User: The target is bacterial heat shock protein 15: MTTIDATDAAVRLDRWLHATRWFKTRSIAVDAINNGRVEINGERAKPAKLVRTGDVLRIRRPPLVHEVVVTGLIERRVAAPLAQAQYAETAASIAARSRLEEQLALARVVEERRGGKLDRKDRRARERLKRSPDWAGNDGNPPT
The starting minibinder is: EEEEEEEEEKLLRALEILAKSFIKRLSNIAKLFKGKDTKKIFNEAKNKIKALVKESKDEKSFFKGAIKVQKEFLKLLAKDQ

Predicted structure:
């Protein structure tokens, strides 16, 4: 068995992040740690920091942030379902990420409407403003 | 009184989120195995996770219980191979 299974067991942070598929390569994991995208128990860490079960990690993969509790230790990269078994995301983290994903999806819809045609009501309102006899102080640019 | 009810509802909602997440992960793990009893083993673990929603007093106790369920689940799947 390639997993470390003891109460005093520990794995390097950079190796654990790669093994659990948080980052595609160990080098990418090292870069993420050094750029402050990974915190362990509320503090920035070095790539060599030892991770133990029960540690809380905050992992920033912009625009998303994940907060996870370490539930298992592995040093070698495994299939995704087994990698996911080595940590558990907190309920607060799941909820916050879901809200952010919803907000991003909504923002894409709003941008699509800005790039599309105005509806009939807005178009008619815009036309009335342009026909106003007093244009002084009004640039005539309708909201979009 | 009403404040206490709101905190209980908030906890229940959080535990339901966690239970769904754990059950999904167990399902994905089960797909890696082709044992005779894989479906039975998964269903038993799933039911234990659902029971933890009712039994747990906070997220920490839920995680502790769920991790134990997951460890037994993995052990049974490996033996079933």
Where do they meet?

Reply: The binder's first and third helices cover a target stretch from P81 to I94, rich in small and nonpolar side chains, plus nearby T71. Binder R25 and Q70 hydrogen-bond to the target backbone. All structures and changes in binding here come from computation, not measurement.

User: Taking the start as the parent sequence, what do L to F at position 18 and I to F at position 29 do?

Reply: Predicted affinity falls sharply. In the first helix, binder L18 rests against target T90 and A91, and binder I29 against target P81. The mutant has no reliable placement, perhaps because the rings crowd these spots.

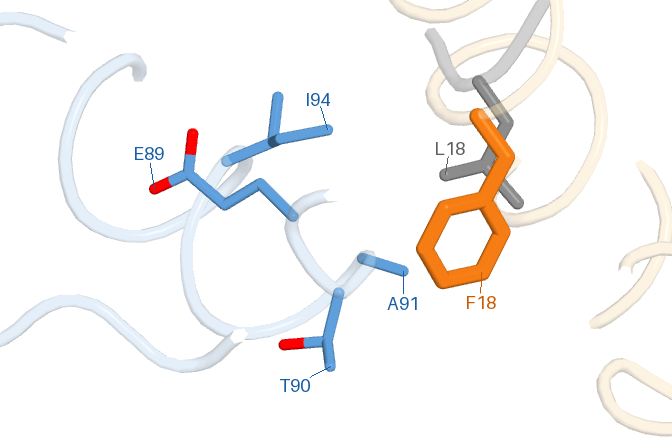
L to F at position 18 beside target T90 and A91, with the old side chain gray, the new one orange and target residues blue. In every panel, a dashed line is a polar contact in that particular model; only those that persist from model to model count as bonds in the text.

User: What about E to Q at position 59 and L to Q at position 74?

Reply: The modelled interaction gets weaker, and the docking becomes uncertain. Both third-helix residues only graze the target, E59 at T90 and A91, L74 at L82. Such faint contacts don't explain the loss.

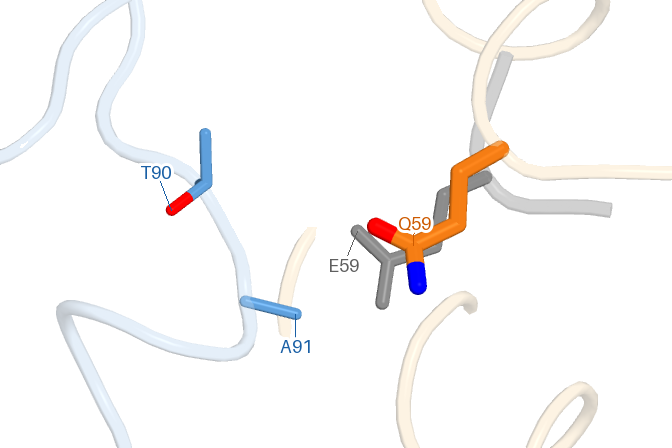
E to Q at position 59, near target T90 and A91.

User: And R to Y at position 25 with L to M at position 32?

Reply: This mutant is a much poorer predicted binder. In the parent, R25 hydrogen-bonds to the backbone of target Q84 and Y87, while L32 covers target P81 and L82. No dependable arrangement remains, and either substitution could be responsible.

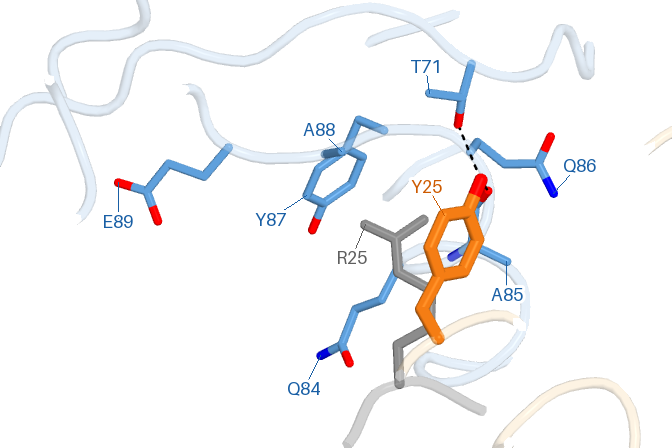
R to Y at position 25, near target Q84, A85 and Y87.

User: How do A to Y at position 14 and L to W at position 18 fare?

Reply: Predicted affinity falls steeply, with no trustworthy fit. Binder A14 and L18 both face target A91, so two large aromatics may need more room than that patch offers.

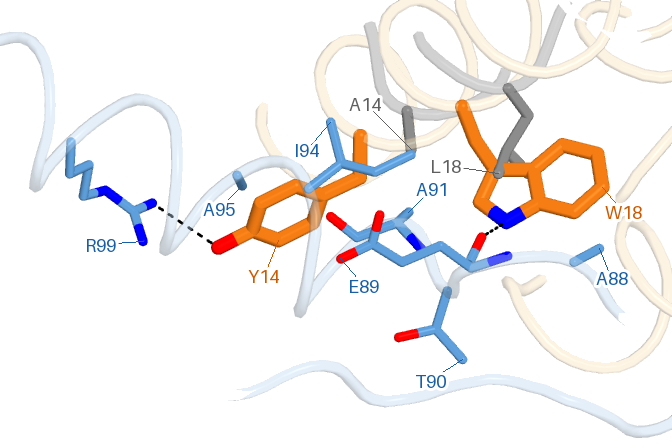
A to Y at position 14 and L to W at position 18, around target T90, A91 and I94.

User: What follows from F to M at position 63 and L to I at position 74?

Reply: The modelled interaction gets much stronger, and this becomes the parent sequence. Binder F63 touches target A88, whereas M63 reaches V69 as well; a flexible chain plausibly follows this nonpolar strand surface better than a ring. Position 74 trades a faint contact with target L82 for one with A85, and binder E59 gains a hydrogen bond to the target's A91 backbone. The two substitutions share the credit.

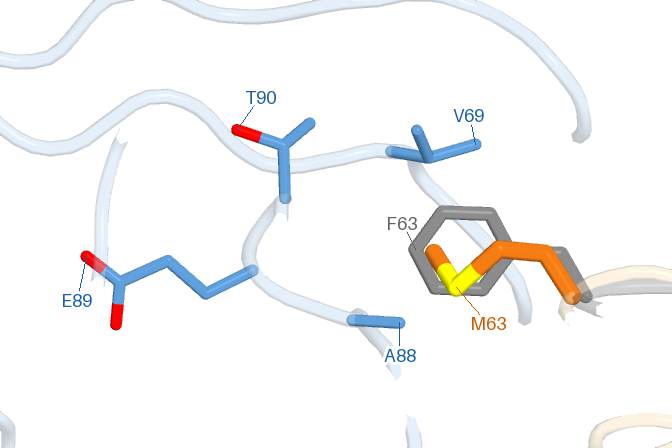
F to M at position 63, beside target V69 and A88.

User: Next, F to R at position 22 and Q to H at position 70?

Reply: Predicted affinity falls a long way. In the parent, F22 lies against target A88 and Q70 bonds to the target's A85 backbone. The mutant cannot be placed with confidence, so the new side chains' contacts are unknown.

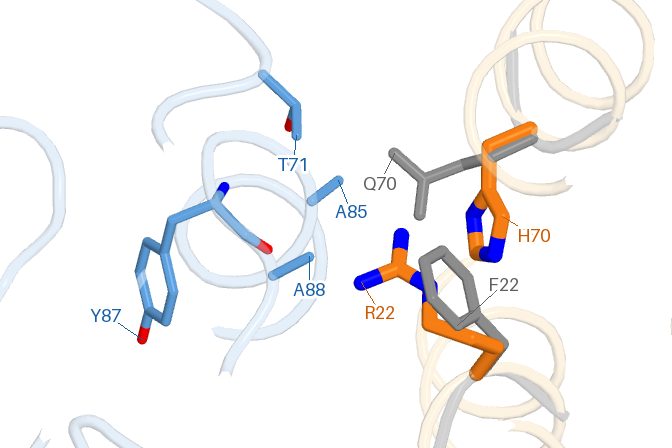
F to R at position 22 and Q to H at position 70, overlaid on the parent's pose near target A85 and A88.

User: And L to V at position 18 with Q to H at position 70?

Reply: The result is a far poorer predicted binder, without a settled position. Valine may be too short to replace leucine against target T90 and A91, but its effect can't be separated from the histidine's.

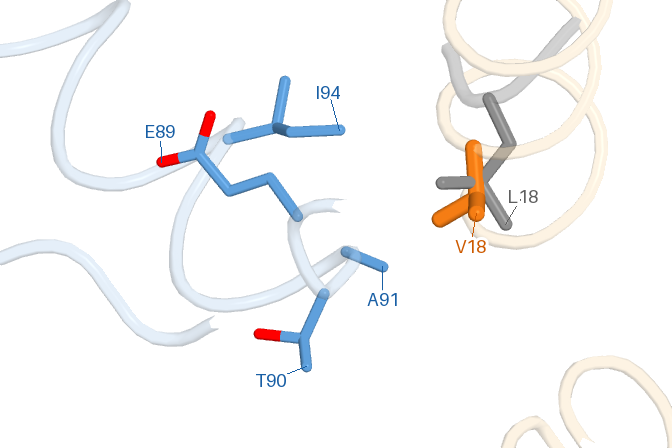
L to V at position 18, near target T90 and A91.

User: What of L to F at position 32 and M to P at position 63?

Reply: The modelled interaction gets much weaker, and no clear docking emerges. Binder L32 normally meets target P81 and L82, and M63 meets target V69 and A88. Proline lacks a backbone NH and probably disrupts the third helix.

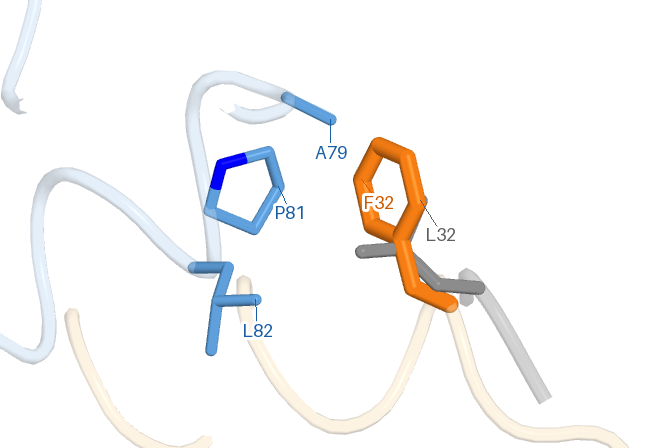
L to F at position 32, near target P81 and L82.

User: How about L to A at position 32 and I to M at position 74?

Reply: Predicted affinity falls markedly. Alanine loses leucine's hold on target P81 and L82, and binder I29 also leaves P81, while M74 merely brushes target L82. This end of the interface seems to need leucine's reach.

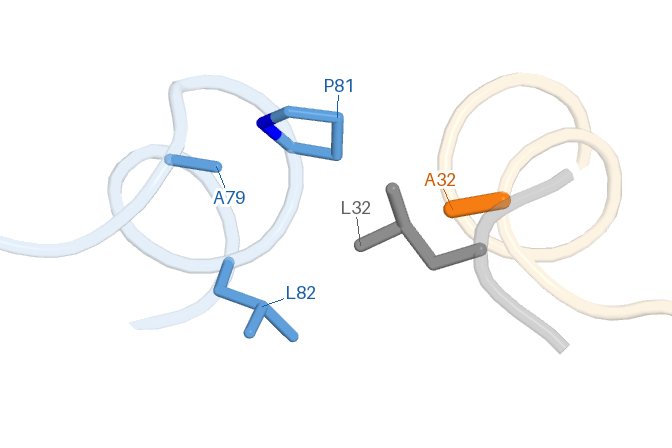
L to A at position 32, near target A79, P81 and L82.

User: And A to G at position 14 with K to M at position 71?

Reply: It is a poorer predicted binder. Position 14 still skims target A91, but M71 loses the lysine's light contact with target T71. The contacts change little; glycine's tendency to loosen helices may contribute.

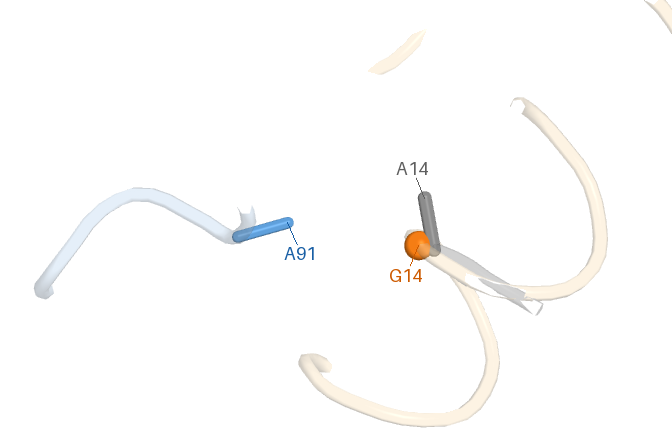
A to G at position 14, beside target A91.

User: What happens with R to E at position 25 and Q to S at position 70?

Reply: The modelled interaction gets far weaker, leaving the placement doubtful. Both original residues hydrogen-bond to the target backbone around Q84 to Y87. Glutamate cannot donate such bonds and serine may fall short, so losing both could be too costly.

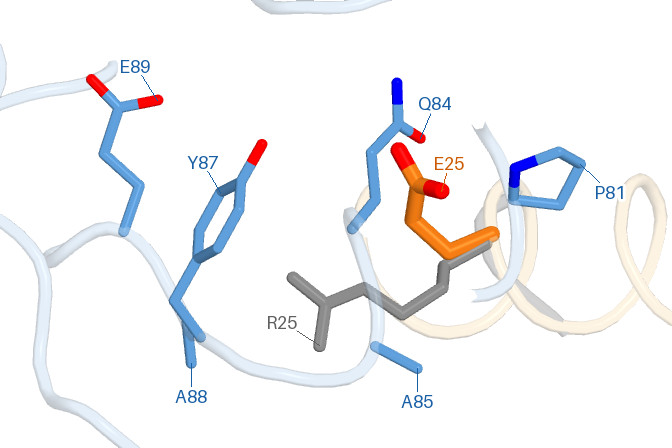
R to E at position 25, overlaid on the parent's pose near target Q84 and Y87.

User: And R to T at position 25 with I to V at position 29?

Reply: Predicted affinity rises, making this the parent sequence. Binder T25 still touches target Q84 and A85 without arginine's hydrogen bonds, so those are dispensable here. Binder V29 contacts target L82 as well as P81, and binder K71 gains a bond to the backbone of target T71. Smaller side chains may let the helix settle more snugly.

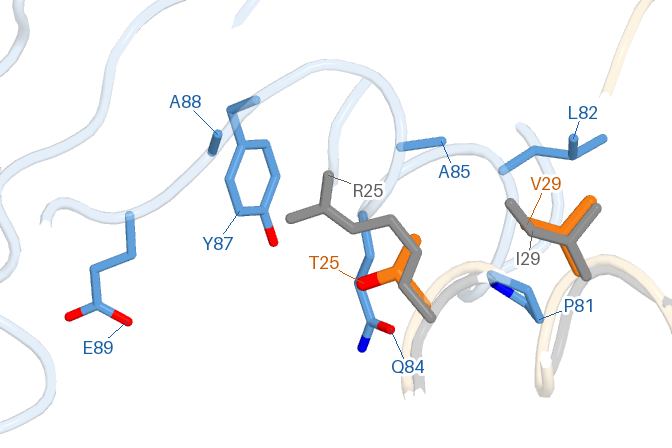
R to T at position 25 and I to V at position 29, beside target P81, L82, Q84 and A85.

User: What do I to W at position 17 and L to F at position 32 give?

Reply: They give a much poorer predicted binder with no convincing fit. Binder I17 sits against target I94, and L32 against target A79, P81 and L82. Rigid rings may overfill either spot.

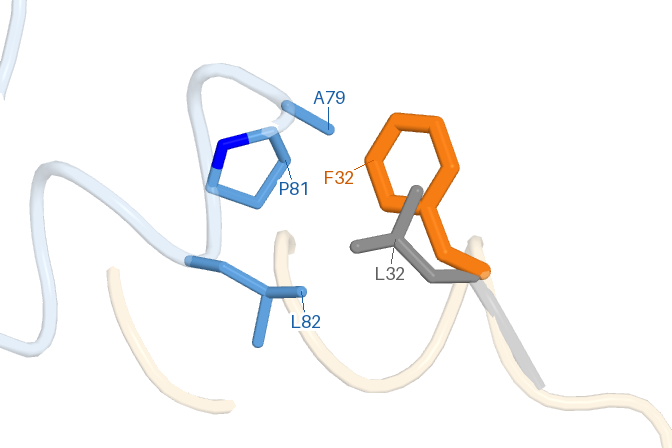
L to F at position 32, overlaid on the parent's pose near target A79, P81 and L82.

User: How about E to T at position 59 and M to S at position 63?

Reply: Predicted affinity falls heavily. Neither new residue keeps a lasting contact, so the bond to the target's A91 backbone and the cover over its V69 and A88 both vanish. These side chains are probably too short.

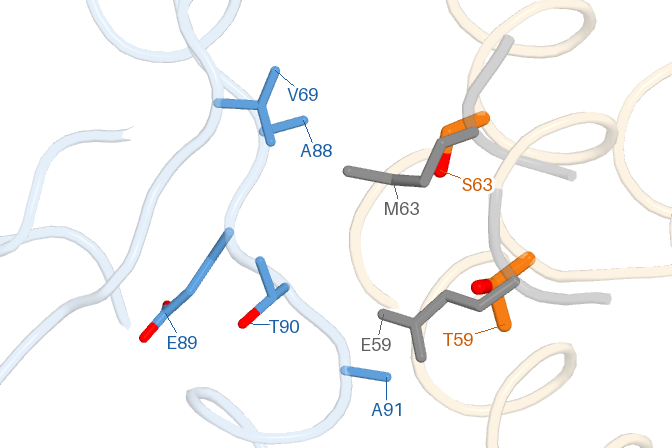
E to T at position 59 and M to S at position 63, near target V69, A88 and A91.

User: On this parent, what do F to R at position 22 and Q to H at position 70 do?

Reply: The modelled interaction gets stronger, and both substitutions join the parent sequence. Where F22 touched target A88, R22 meets target T71 and hydrogen-bonds to the backbone of A85 and Y87. H70 keeps glutamine's bond to the target's A85 backbone, adding a bond to Q86 and contact with T71.

The binder also shifts. Its L32 backbone bonds to target T2, its F33 reaches target I4 and its I67 reaches target T53, while contacts with target I94 and T90, and that of binder N28 with target P81, are lost.

This same pair lowered predicted affinity before positions 25 and 29 changed. Possibly R25 was occupying the Y87 backbone that R22 now uses.

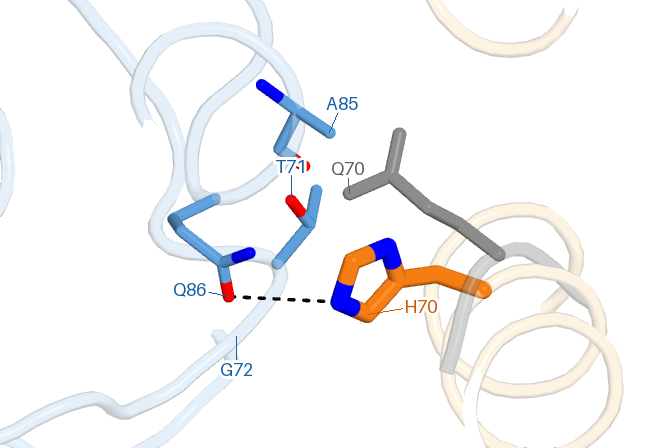
Q to H at position 70, with both binders overlaid beside target T71, A85 and Q86.

User: And F to D at position 33 with E to R at position 59?

Reply: Predicted affinity falls drastically, and the docking is unresolved. Binder F33, in a loop, covers target T2 and I4, a role ill suited to charged aspartate. Arginine may also fail to reproduce E59's bond to the target's A91 backbone.

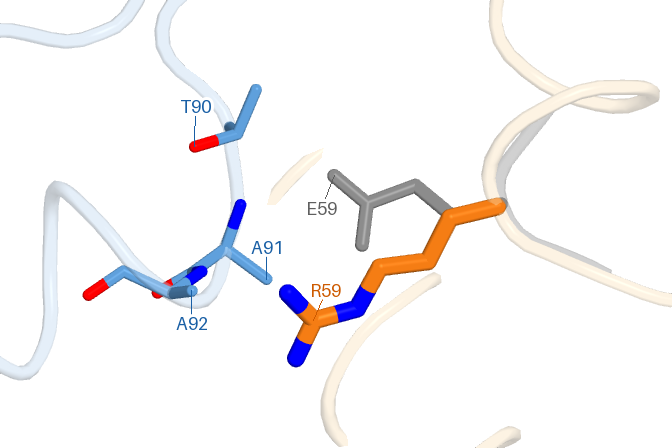
E to R at position 59, overlaid on the parent's pose near target T90, A91 and A92.

User: What about A to K at position 78 and Q to M at position 81?

Reply: Predicted affinity stays about level, so the parent sequence is kept. Near the binder's end, K78 touches target I4 more fully than alanine does, but M81 only grazes target M1, T2 and I4, where glutamine rests on M1. Binder I17 regains target I94, and the changes may cancel out.

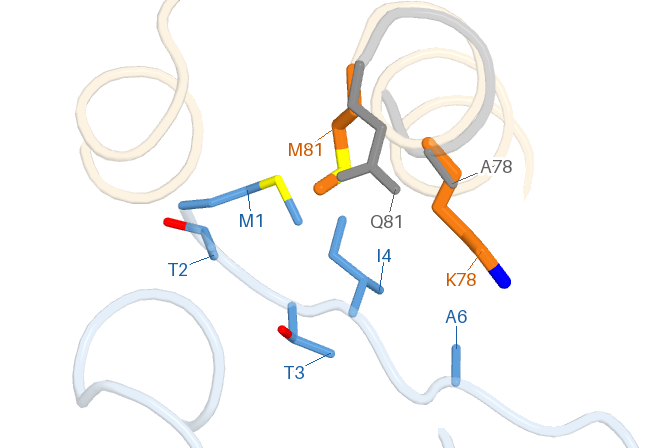
A to K at position 78 and Q to M at position 81, near target M1, T2 and I4.

User: And L to F at position 18 with Q to E at position 81?

Reply: This mutant is a far poorer predicted binder. Binder F18 adds target T90 to leucine's contact with A91, and binder K71 gains a bond to target T53, while E81 loosens from target M1. The contacts don't account for so large a drop.

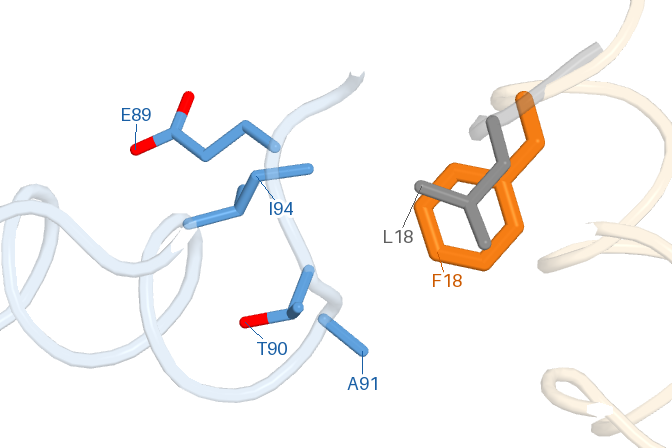
L to F at position 18, beside target T90, A91 and I94.

User: What comes of V to W at position 29 and L to F at position 32?

Reply: The modelled interaction gets much weaker, with no credible placement. Binder V29 and L32 fit against target L82 and P81 respectively, and two neighbouring aromatics probably crowd that surface.

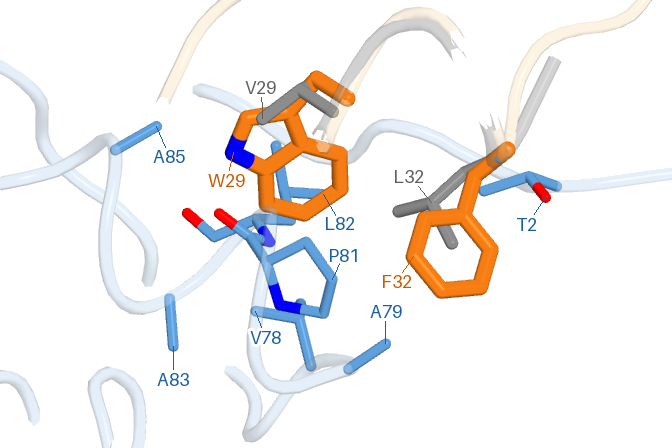
V to W at position 29 and L to F at position 32, overlaid on the parent's pose near target P81 and L82.

User: Which design is best overall?

Reply: The best, a far better predicted binder than the start, is: EEEEEEEEEKLLRALEILAKSRIKTLSNVAKLFKGKDTKKIFNEAKNKIKALVKESKDEKSFMKGAIKVHKEFIKLLAKDQ
Its interface is confidently modelled, and it carries the substitutions giving R22, T25, V29, M63, H70 and I74.

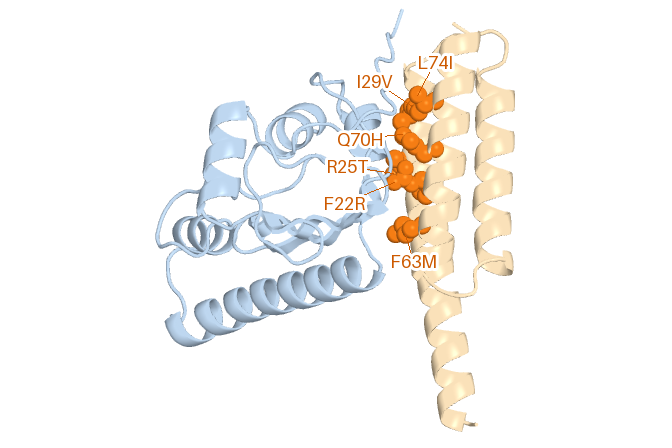
The whole final complex, with the target pale blue, the binder pale orange and side chains that differ from the start as orange spheres.

User: So what does this target want from a binder?

Reply: The predictions favor a polar centre flanked by modest nonpolar side chains. Binder R22 and H70 hydrogen-bond to the target's A85 to Y87 stretch, a pairing favored only alongside compact T25 and V29. Around them, the preferred binder has L18 against target A91, V29 and L32 against target L82 and P81, and flexible M63 over target V69 and A88. Binder E59 bonds to the target's A91 backbone, I67 covers target T53 and T71, and F33 and I74 meet target I4.

The predictions disfavor aromatics at binder positions 18, 29 and 32, shortening at 18, 32, 59 or 63, and proline within the third helix. Since every substitution came with a partner, these preferences are inferences, and each can depend on the surrounding sequence.